# Shaping a minibinder against a Duganella tetratricopeptide repeat protein

The target was a tetratricopeptide repeat-containing protein from an unclassified Duganella, possibly just one domain of it.

Target sequence: MQRGEAEALFQLSSAVKHLQEVGYRPRLACHLAKLATVLNLKGQRDAGLELVEHALSLCDAGQERGCQAEMLRIKGMLLEPVDEAAAEALYRRSIEVAESQGALSWQLRTMNNLSRLMTRQGHAADGRRLLLDVYNQFDEGFDTSDLPEARALLDQPSAG

The site was a largely helical surface, rich in leucine and interspersed with polar and charged side chains. The starting binder, 63 residues long, lay against it with two helices and their connecting loop.

Starting binder: SSSRRVELLKRLLRELMSKDRRIEDKIDELENSDDVTPDDVREIYDIYIDALETLDRIERLAR

Co-folded model of the target and the binder:
Amino acid sequence: MQRGEAEALFQLSSAVKHLQEVGYRPRLACHLAKLATVLNLKGQRDAGLELVEHALSLCDAGQERGCQAEMLRIKGMLLEPVDEAAAEALYRRSIEVAESQGALSWQLRTMNNLSRLMTRQGHAADGRRLLLDVYNQFDEGFDTSDLPEARALLDQPSAG
Amino acid sequence: SSSRRVELLKRLLRELMSKDRRIEDKIDELENSDDVTPDDVREIYDIYIDALETLDRIERLAR
């Protein structure tokens, strides 16, 4: 094998291994979930729900769960205006998935949703406790808009 | 041969990245537009399916 061919085969193998390691199929499906949030912003919630449910089914069928937590969070967001109990269940499932994957940023993002919902339901103290547990796991190296949002929720006075 | 496989794989990887970029660009466009039509959703879904097919071809070539 010529030296140039050996280097090219190494690059080929490395590229394929990288795609397999990052779970590129679930990453592509995350685009569908983002589209579902855009549909919701444009007032097309039912179409958005249909799309995120389809994206979730693709993750289950492929056994690739790279952004399943985020898909569950988005489904919860879309259901929250019409079924708060279903939204809460989806947020809790999302957090469980994120915890199992060590996906701390997704765990925090969904905990913000859950804490906000719990505050509206009169359970602000419980919501803050759950949020604080996740928030305290972050160190100074993180740069996400979810952290300032969490801080605001934690500093918020009790809703009357 | 292995040289032909490497060149095909490089082309497929570029195609995959291009399709990923097209999906992102289209979603950004829709976020800034007045409305999202069923045709818009279908366009994105079709690109997504094409990207999965490209990825399948990449994986087969790498075996």

All structures and binding outcomes here were computed, and none was measured in an experiment. Each step made substitutions in the reference, the best binder up to that point, and was compared with it.

## Step 1: S2P+S33G

Binder S2, at the start of the first helix, grazed target E5, while S33 in the loop made a backbone hydrogen bond to target K42. In the prediction, S2P+S33G seemed to help binding, and it became the reference.

P2 rested against target M1 and E5, G33 kept the backbone bond, and binder V6 reached target L12. Proline suits the start of a helix and glycine eases tight turns, so either could have contributed.

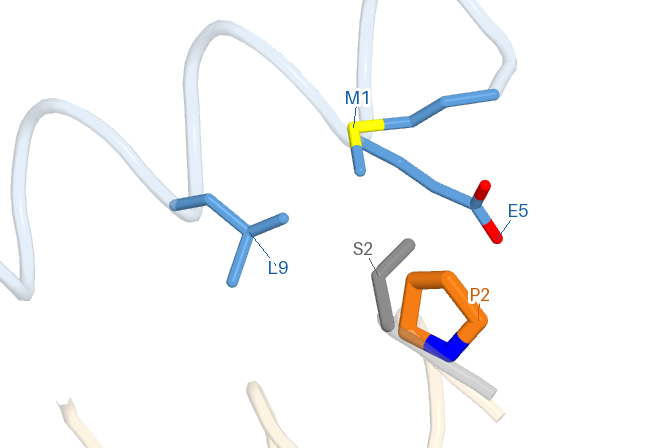
S2P beside target M1, E5 and L9, with the old side chain gray, the new one orange and target residues blue. Here and below, any dashes link polar atoms that lie close in one sampled model; the description keeps to bonds found in a majority of the models.

## Step 2: E24A

Binder E24 formed a salt bridge with target R27 and leaned on target H31. Computed comparison placed E24A level with the reference, which was kept.

Alanine lost the bridge and only brushed H31. The ion pair was probably worth little, as is common where water competes for the charges.

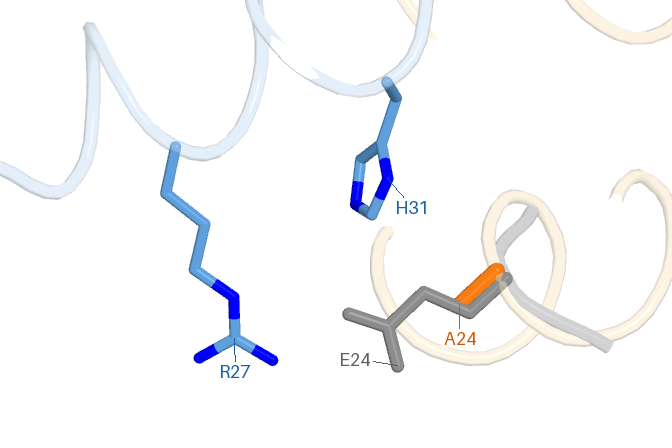
E24A with target R27 and H31.

## Step 3: K10W+D56E

Binder K10 lay against target L12, and D56 paired with the charge of target R25. With K10W+D56E present, the binder's hold was predicted to loosen, so the pair was dropped.

Both interactions survived, although binder P2 lost touch with target M1. The larger side chains found no new partners, but the contacts did not clearly explain the decline.

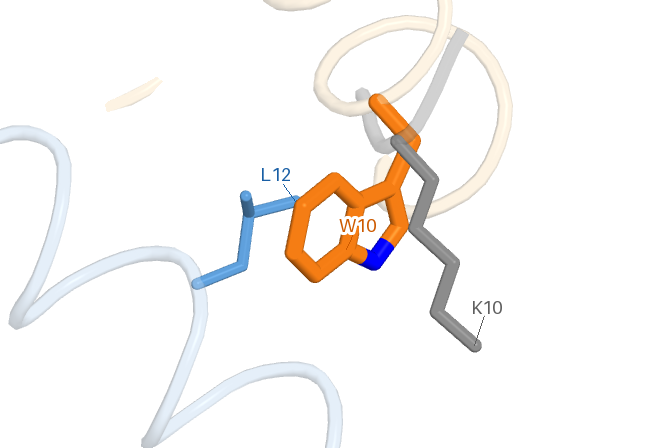
K10W with target L12.

## Step 4: I23K+I27D

Binder I23 and I27 both contacted target H31, and I27 also met target K34. I23K+I27D seemed to hurt predicted binding badly and was discarded.

The variant had no reliable bound arrangement. An aspartate near K34 might look attractive, but two charges in place of isoleucines probably removed nonpolar cover and were costly to bury.

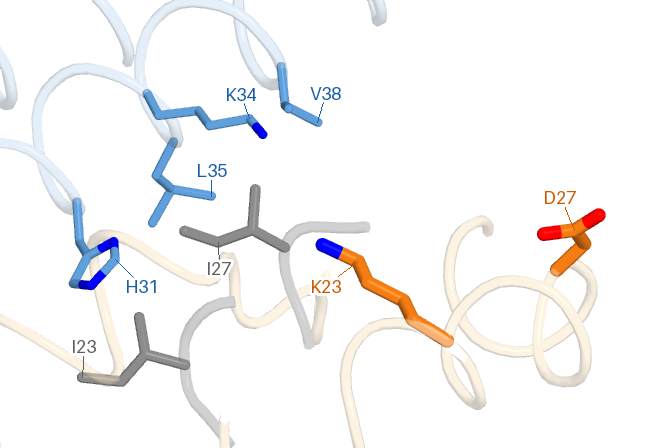
I27D and I23K, overlaid on the reference pose, with target H31, K34, L35 and V38.

## Step 5: S3R+L55E+I58M

Binder S3 skimmed target E5, while in the second helix L55 rested on target R25 and I58 on target V16. The prediction put S3R+L55E+I58M below the reference, which stood.

E55 formed a salt bridge with R25, but binder D56 lost its own, and neither R3 nor M58 kept a stable contact. Exchanging one ion pair for another apparently did not make up for lost nonpolar packing, though no single substitution could be blamed.

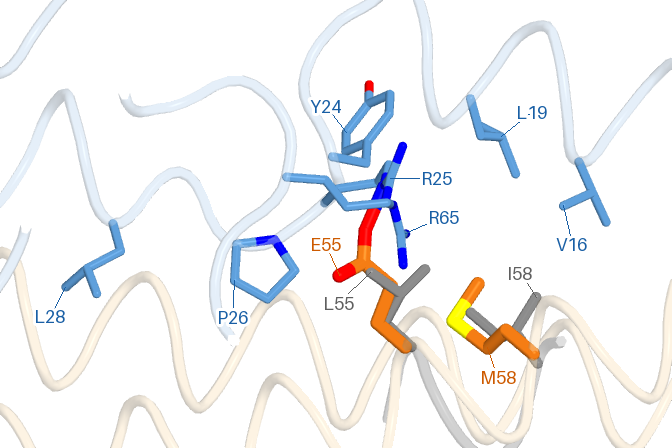
L55E and I58M with nearby target residues, including V16, Y24, R25 and L28.

## Step 6: L30Q+L55K

Binder L30 lay in light contact with target L35, V38 and K42, and L55 lay against target R25. Given L30Q+L55K, the modelled hold weakened sharply, and the pair was set aside.

No dependable placement emerged. Lysine would have brought like charge toward R25, and glutamine a polar group toward a greasy patch. Either might have been responsible.

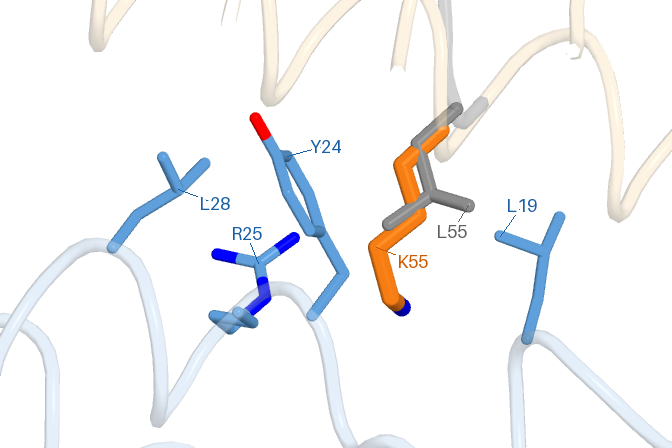
L55K with target L19, Y24, R25 and L28.

## Step 7: V6S

Binder V6 nestled among target A8, L9 and L12. V6S seemed not to matter for predicted binding and was not adopted.

Serine made only faint contact with L9 and L12, while the binder's L30 and V36 gained contacts with target K42. Packing at position 6 appeared dispensable.

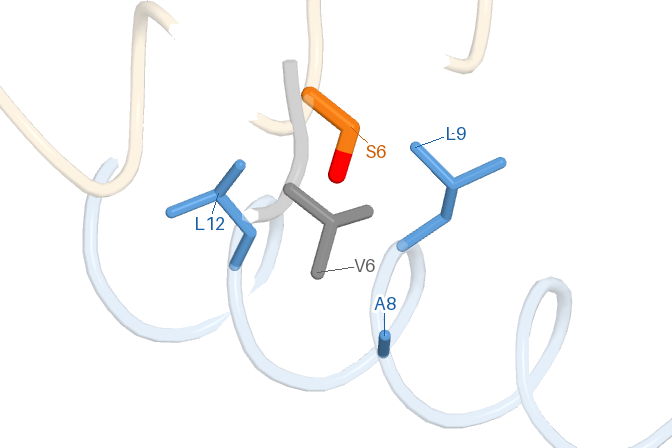
V6S with target A8, L9 and L12.

## Step 8: E24K+L30G

Binder E24 engaged target R27 and H31, and L30 bordered target L35, V38 and K42. The calculation placed E24K+L30G far below the reference, and it was abandoned.

The binder found no convincing position on the target. Lysine may have repelled R27, while glycine removed a side chain and could have destabilized the helix. Both variants lacking L30 had fared very poorly, suggesting a role beyond its light contacts, but each carried a second substitution.

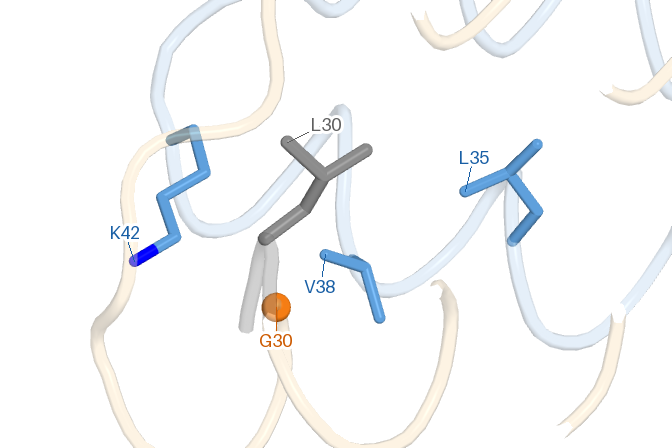
L30G with target L35, V38 and K42.

## Step 9: L13V

Binder L13 sat just within reach of target L12 and L19. With L13V in place, the grip was expected to slacken, so leucine stayed.

Valine only grazed L19, and binder I58 lost target V16, despite small gains elsewhere. The shorter side chain may have given less support to the packing around it.

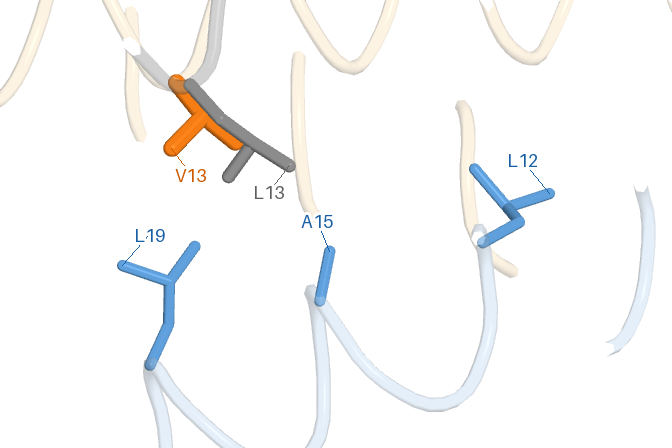
L13V with target L12, A15 and L19.

## Step 10: I44V+Y45R+L52V

In the binder's second helix, I44 contacted target L35, Y45 lay on target L32 and H54 and hydrogen-bonded to the latter, and L52 brushed target R25 and L28. I44V+Y45R+L52V seemed to help binding in the model and became the reference.

V44 retained L35, R45 lay against H54 without the hydrogen bond, and V52 only skimmed R25. These reduced contacts did not explain the gain, and none of the three was tested alone.

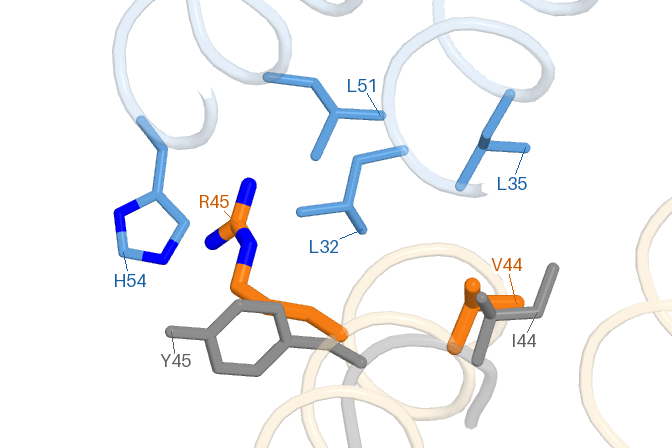
Y45R and I44V with target L32, L35, L51 and H54.

## Step 11: Y48M+A51L

Binder Y48 spanned target L28, A29, L32 and L58, and nearby A51 sat against target L28. Prediction ranked Y48M+A51L far beneath the reference, which remained.

M48 touched only H31 and L32 on the target, while L51 met Y24 and L28. Binder D20 and E24 gained salt bridges to target R27, but packing was lost at target L28 and L39 from binder D20 and V41, respectively. Methionine probably filled the tyrosine's space poorly, and leucine may have crowded a close approach.

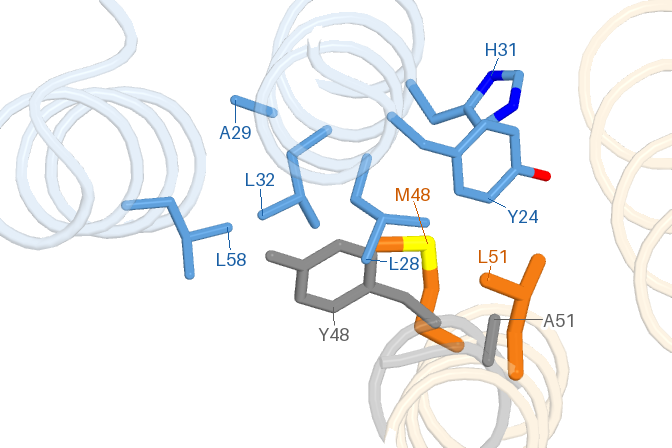
Y48M and A51L with target Y24, L28, A29, H31, L32 and L58.

## Step 12: V36T

Binder V36, in the loop, rested on target L39 and made a backbone hydrogen bond to target Q44. With V36T alone, the predicted hold loosened drastically, and valine was retained.

No well-defined complex was obtained. Threonine has nearly the shape of valine but swaps a methyl for a hydroxyl, so the loop probably needed a fully nonpolar side chain against L39.

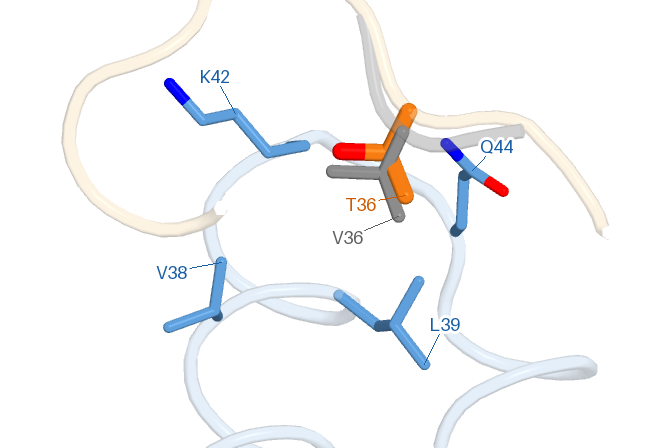
V36T, overlaid on the reference pose, with target V38, L39, K42 and Q44.

## Step 13: P2G+Y48W

Binder P2 now only brushed target E5, and Y48 covered target L28, A29, L32 and L58. P2G+Y48W seemed to hurt computed binding and was not kept.

G2 skimmed target E5 and A8. W48 retained the three leucines and hydrogen-bonded to the backbone of L28, but lost A29. The larger ring may have fitted less well, or glycine may have frayed the helix start.

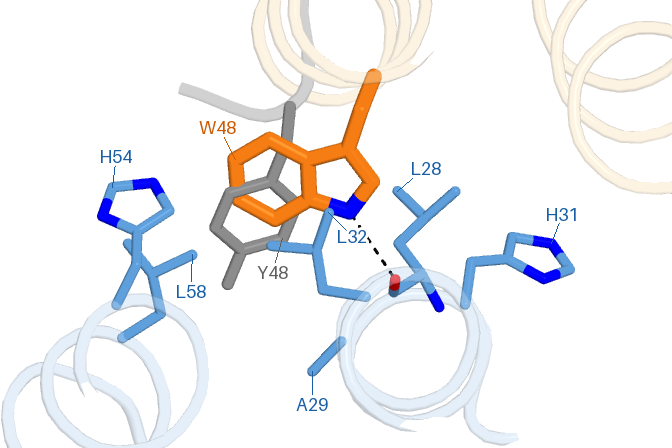
Y48W with target L28, A29, H31, L32, H54 and L58.

## Step 14: I49Y

Binder I49 had no consistent partner on the target. The modelling placed I49Y above the reference, and it took over that role.

Y49 hydrogen-bonded to target H54, and binder L55 gained contact with target Y24. Tyrosine's greater reach probably helped by restoring a bond to the histidine that binder Y45 had once supplied.

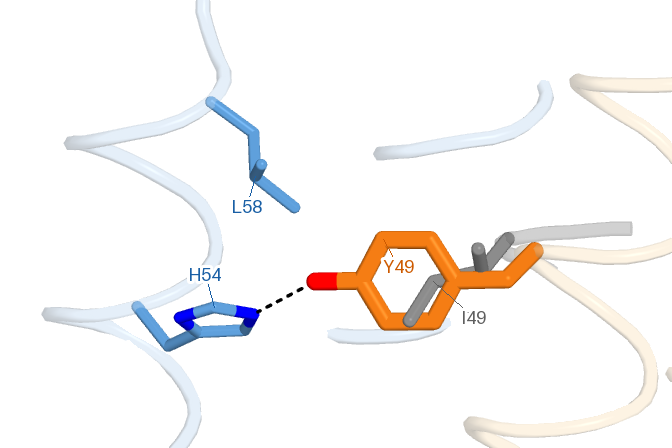
I49Y with target H54 and L58.

## Step 15: L13I+M17F

Binder L13 lightly touched target L12, V16 and L19, and M17 lay on target Y24. With L13I+M17F present, the hold was predicted to stay about the same, leaving the reference unchanged.

I13 had no lasting contact, F17 reached both L19 and Y24, and binder L55 lost Y24. Gains and losses may have cancelled.

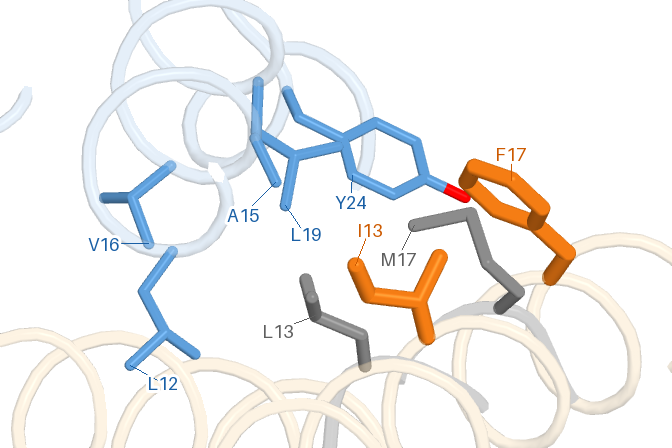
M17F and L13I with target L12, A15, V16, L19 and Y24.

## Step 16: A62L

Binder A62, near the chain's end, sat against target V16 and made a backbone hydrogen bond to target S13. A62L seemed to hurt predicted binding greatly and was rejected.

Leucine contacted both residues, but the hydrogen bond disappeared. Its bulk probably kept the helix end from approaching closely.

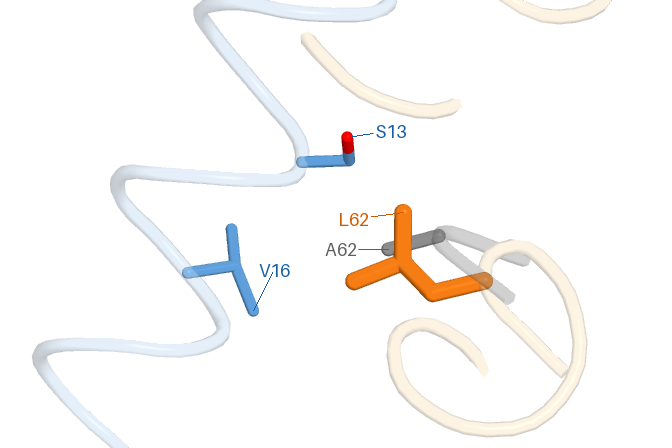
A62L with target S13 and V16.

## Step 17: S3G+V6A+A62L

Binder S3 hydrogen-bonded to target E5, V6 met target L9, and A62 engaged target S13 and V16. Computation put S3G+V6A+A62L below the reference, which was retained.

G3 lost the bond to E5, A6 kept L9, and L62 again lacked the bond to S13. Given its effect alone, A62L was the likeliest cause, though the contacts left unclear why this decline was milder.

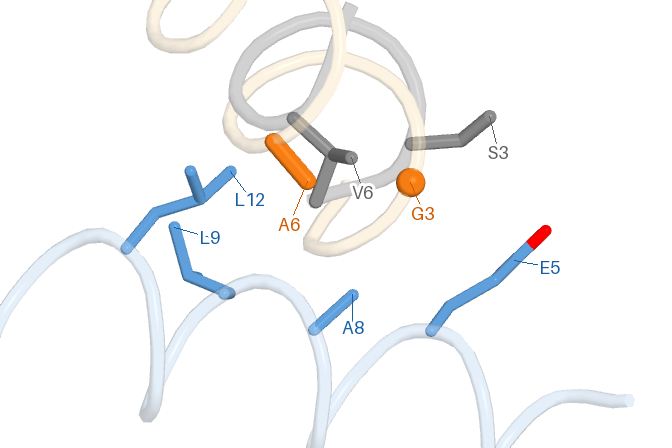
V6A and S3G with target E5, A8, L9 and L12.

## Step 18: V6A

Binder V6 rested against target L9. With only V6A introduced, the modelled grip held steady, and the reference stayed.

Alanine still reached that leucine, and the binder's L9 and L13 gained contact with target V16. As with serine, a smaller side chain appeared sufficient here.

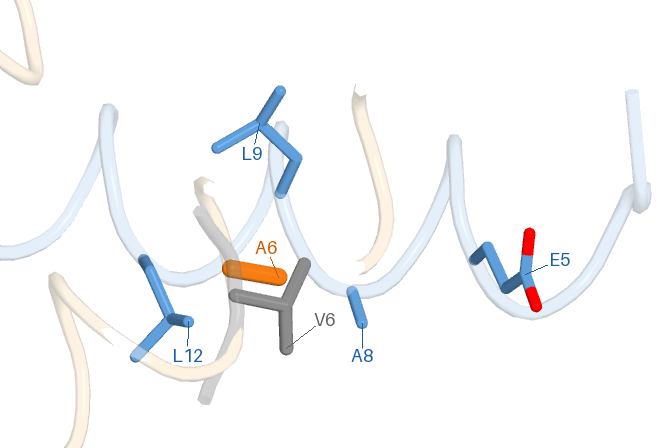
V6A with target E5, A8, L9 and L12.

## Step 19: V6A+M17F

Binder V6 contacted target L9, and M17 contacted target Y24. V6A+M17F seemed to make no difference to predicted binding and was not carried forward.

A6 kept its contact, and F17 added target L19. Since V6A alone was neutral, the extra aromatic packing apparently brought little.

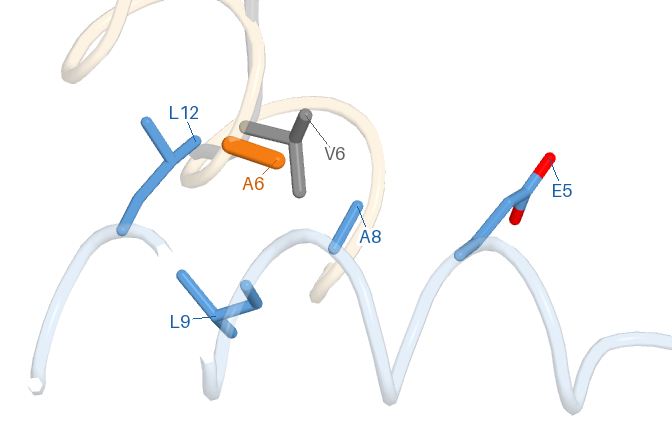
V6A with target E5, A8, L9 and L12.

## The resulting design

The best binder was the one from step 14, carrying S2P+S33G+I44V+Y45R+I49Y+L52V. Its predicted binding was far better than that of the start, and its interface was modelled with confidence.

Final binder: SPSRRVELLKRLLRELMSKDRRIEDKIDELENGDDVTPDDVREVRDIYYDAVETLDRIERLAR

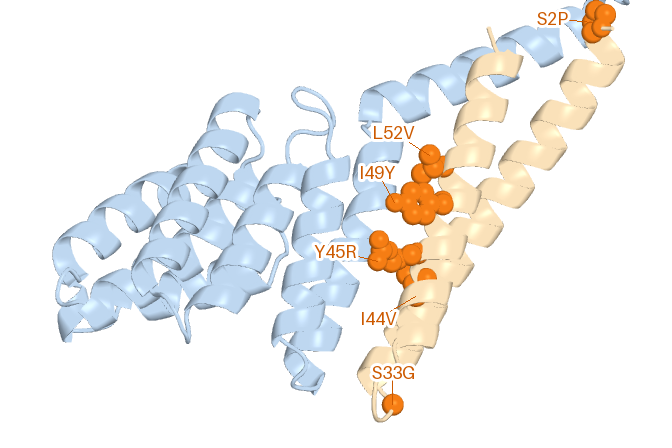
The whole final complex, with the target pale blue, the binder pale orange and side chains that differ from the start as orange spheres.

## What the predictions favored

The clearest preferences came from single substitutions: nonpolar V36 against target L39, small A62 beside target S13 and V16, Y49 reaching target H54, and leucine over valine at binder position 13.

Combined substitutions gave less certain support to Y48 across target L28, A29, L32 and L58, with a small A51 nearby. They also favored hydrophobic I23 and I27 over target H31, L30 near target L35 and V38, and L55 against target Y24 and R25. Binder positions 6 and 24 tolerated alanine, and position 17 accepted phenylalanine.

Overall, the predictions favored closely fitted nonpolar side chains with a few well-placed hydrogen bonds. They argued against polar or charged groups at the main hydrophobic contacts, extra bulk where a helix approached closely, and giving up packing for salt bridges.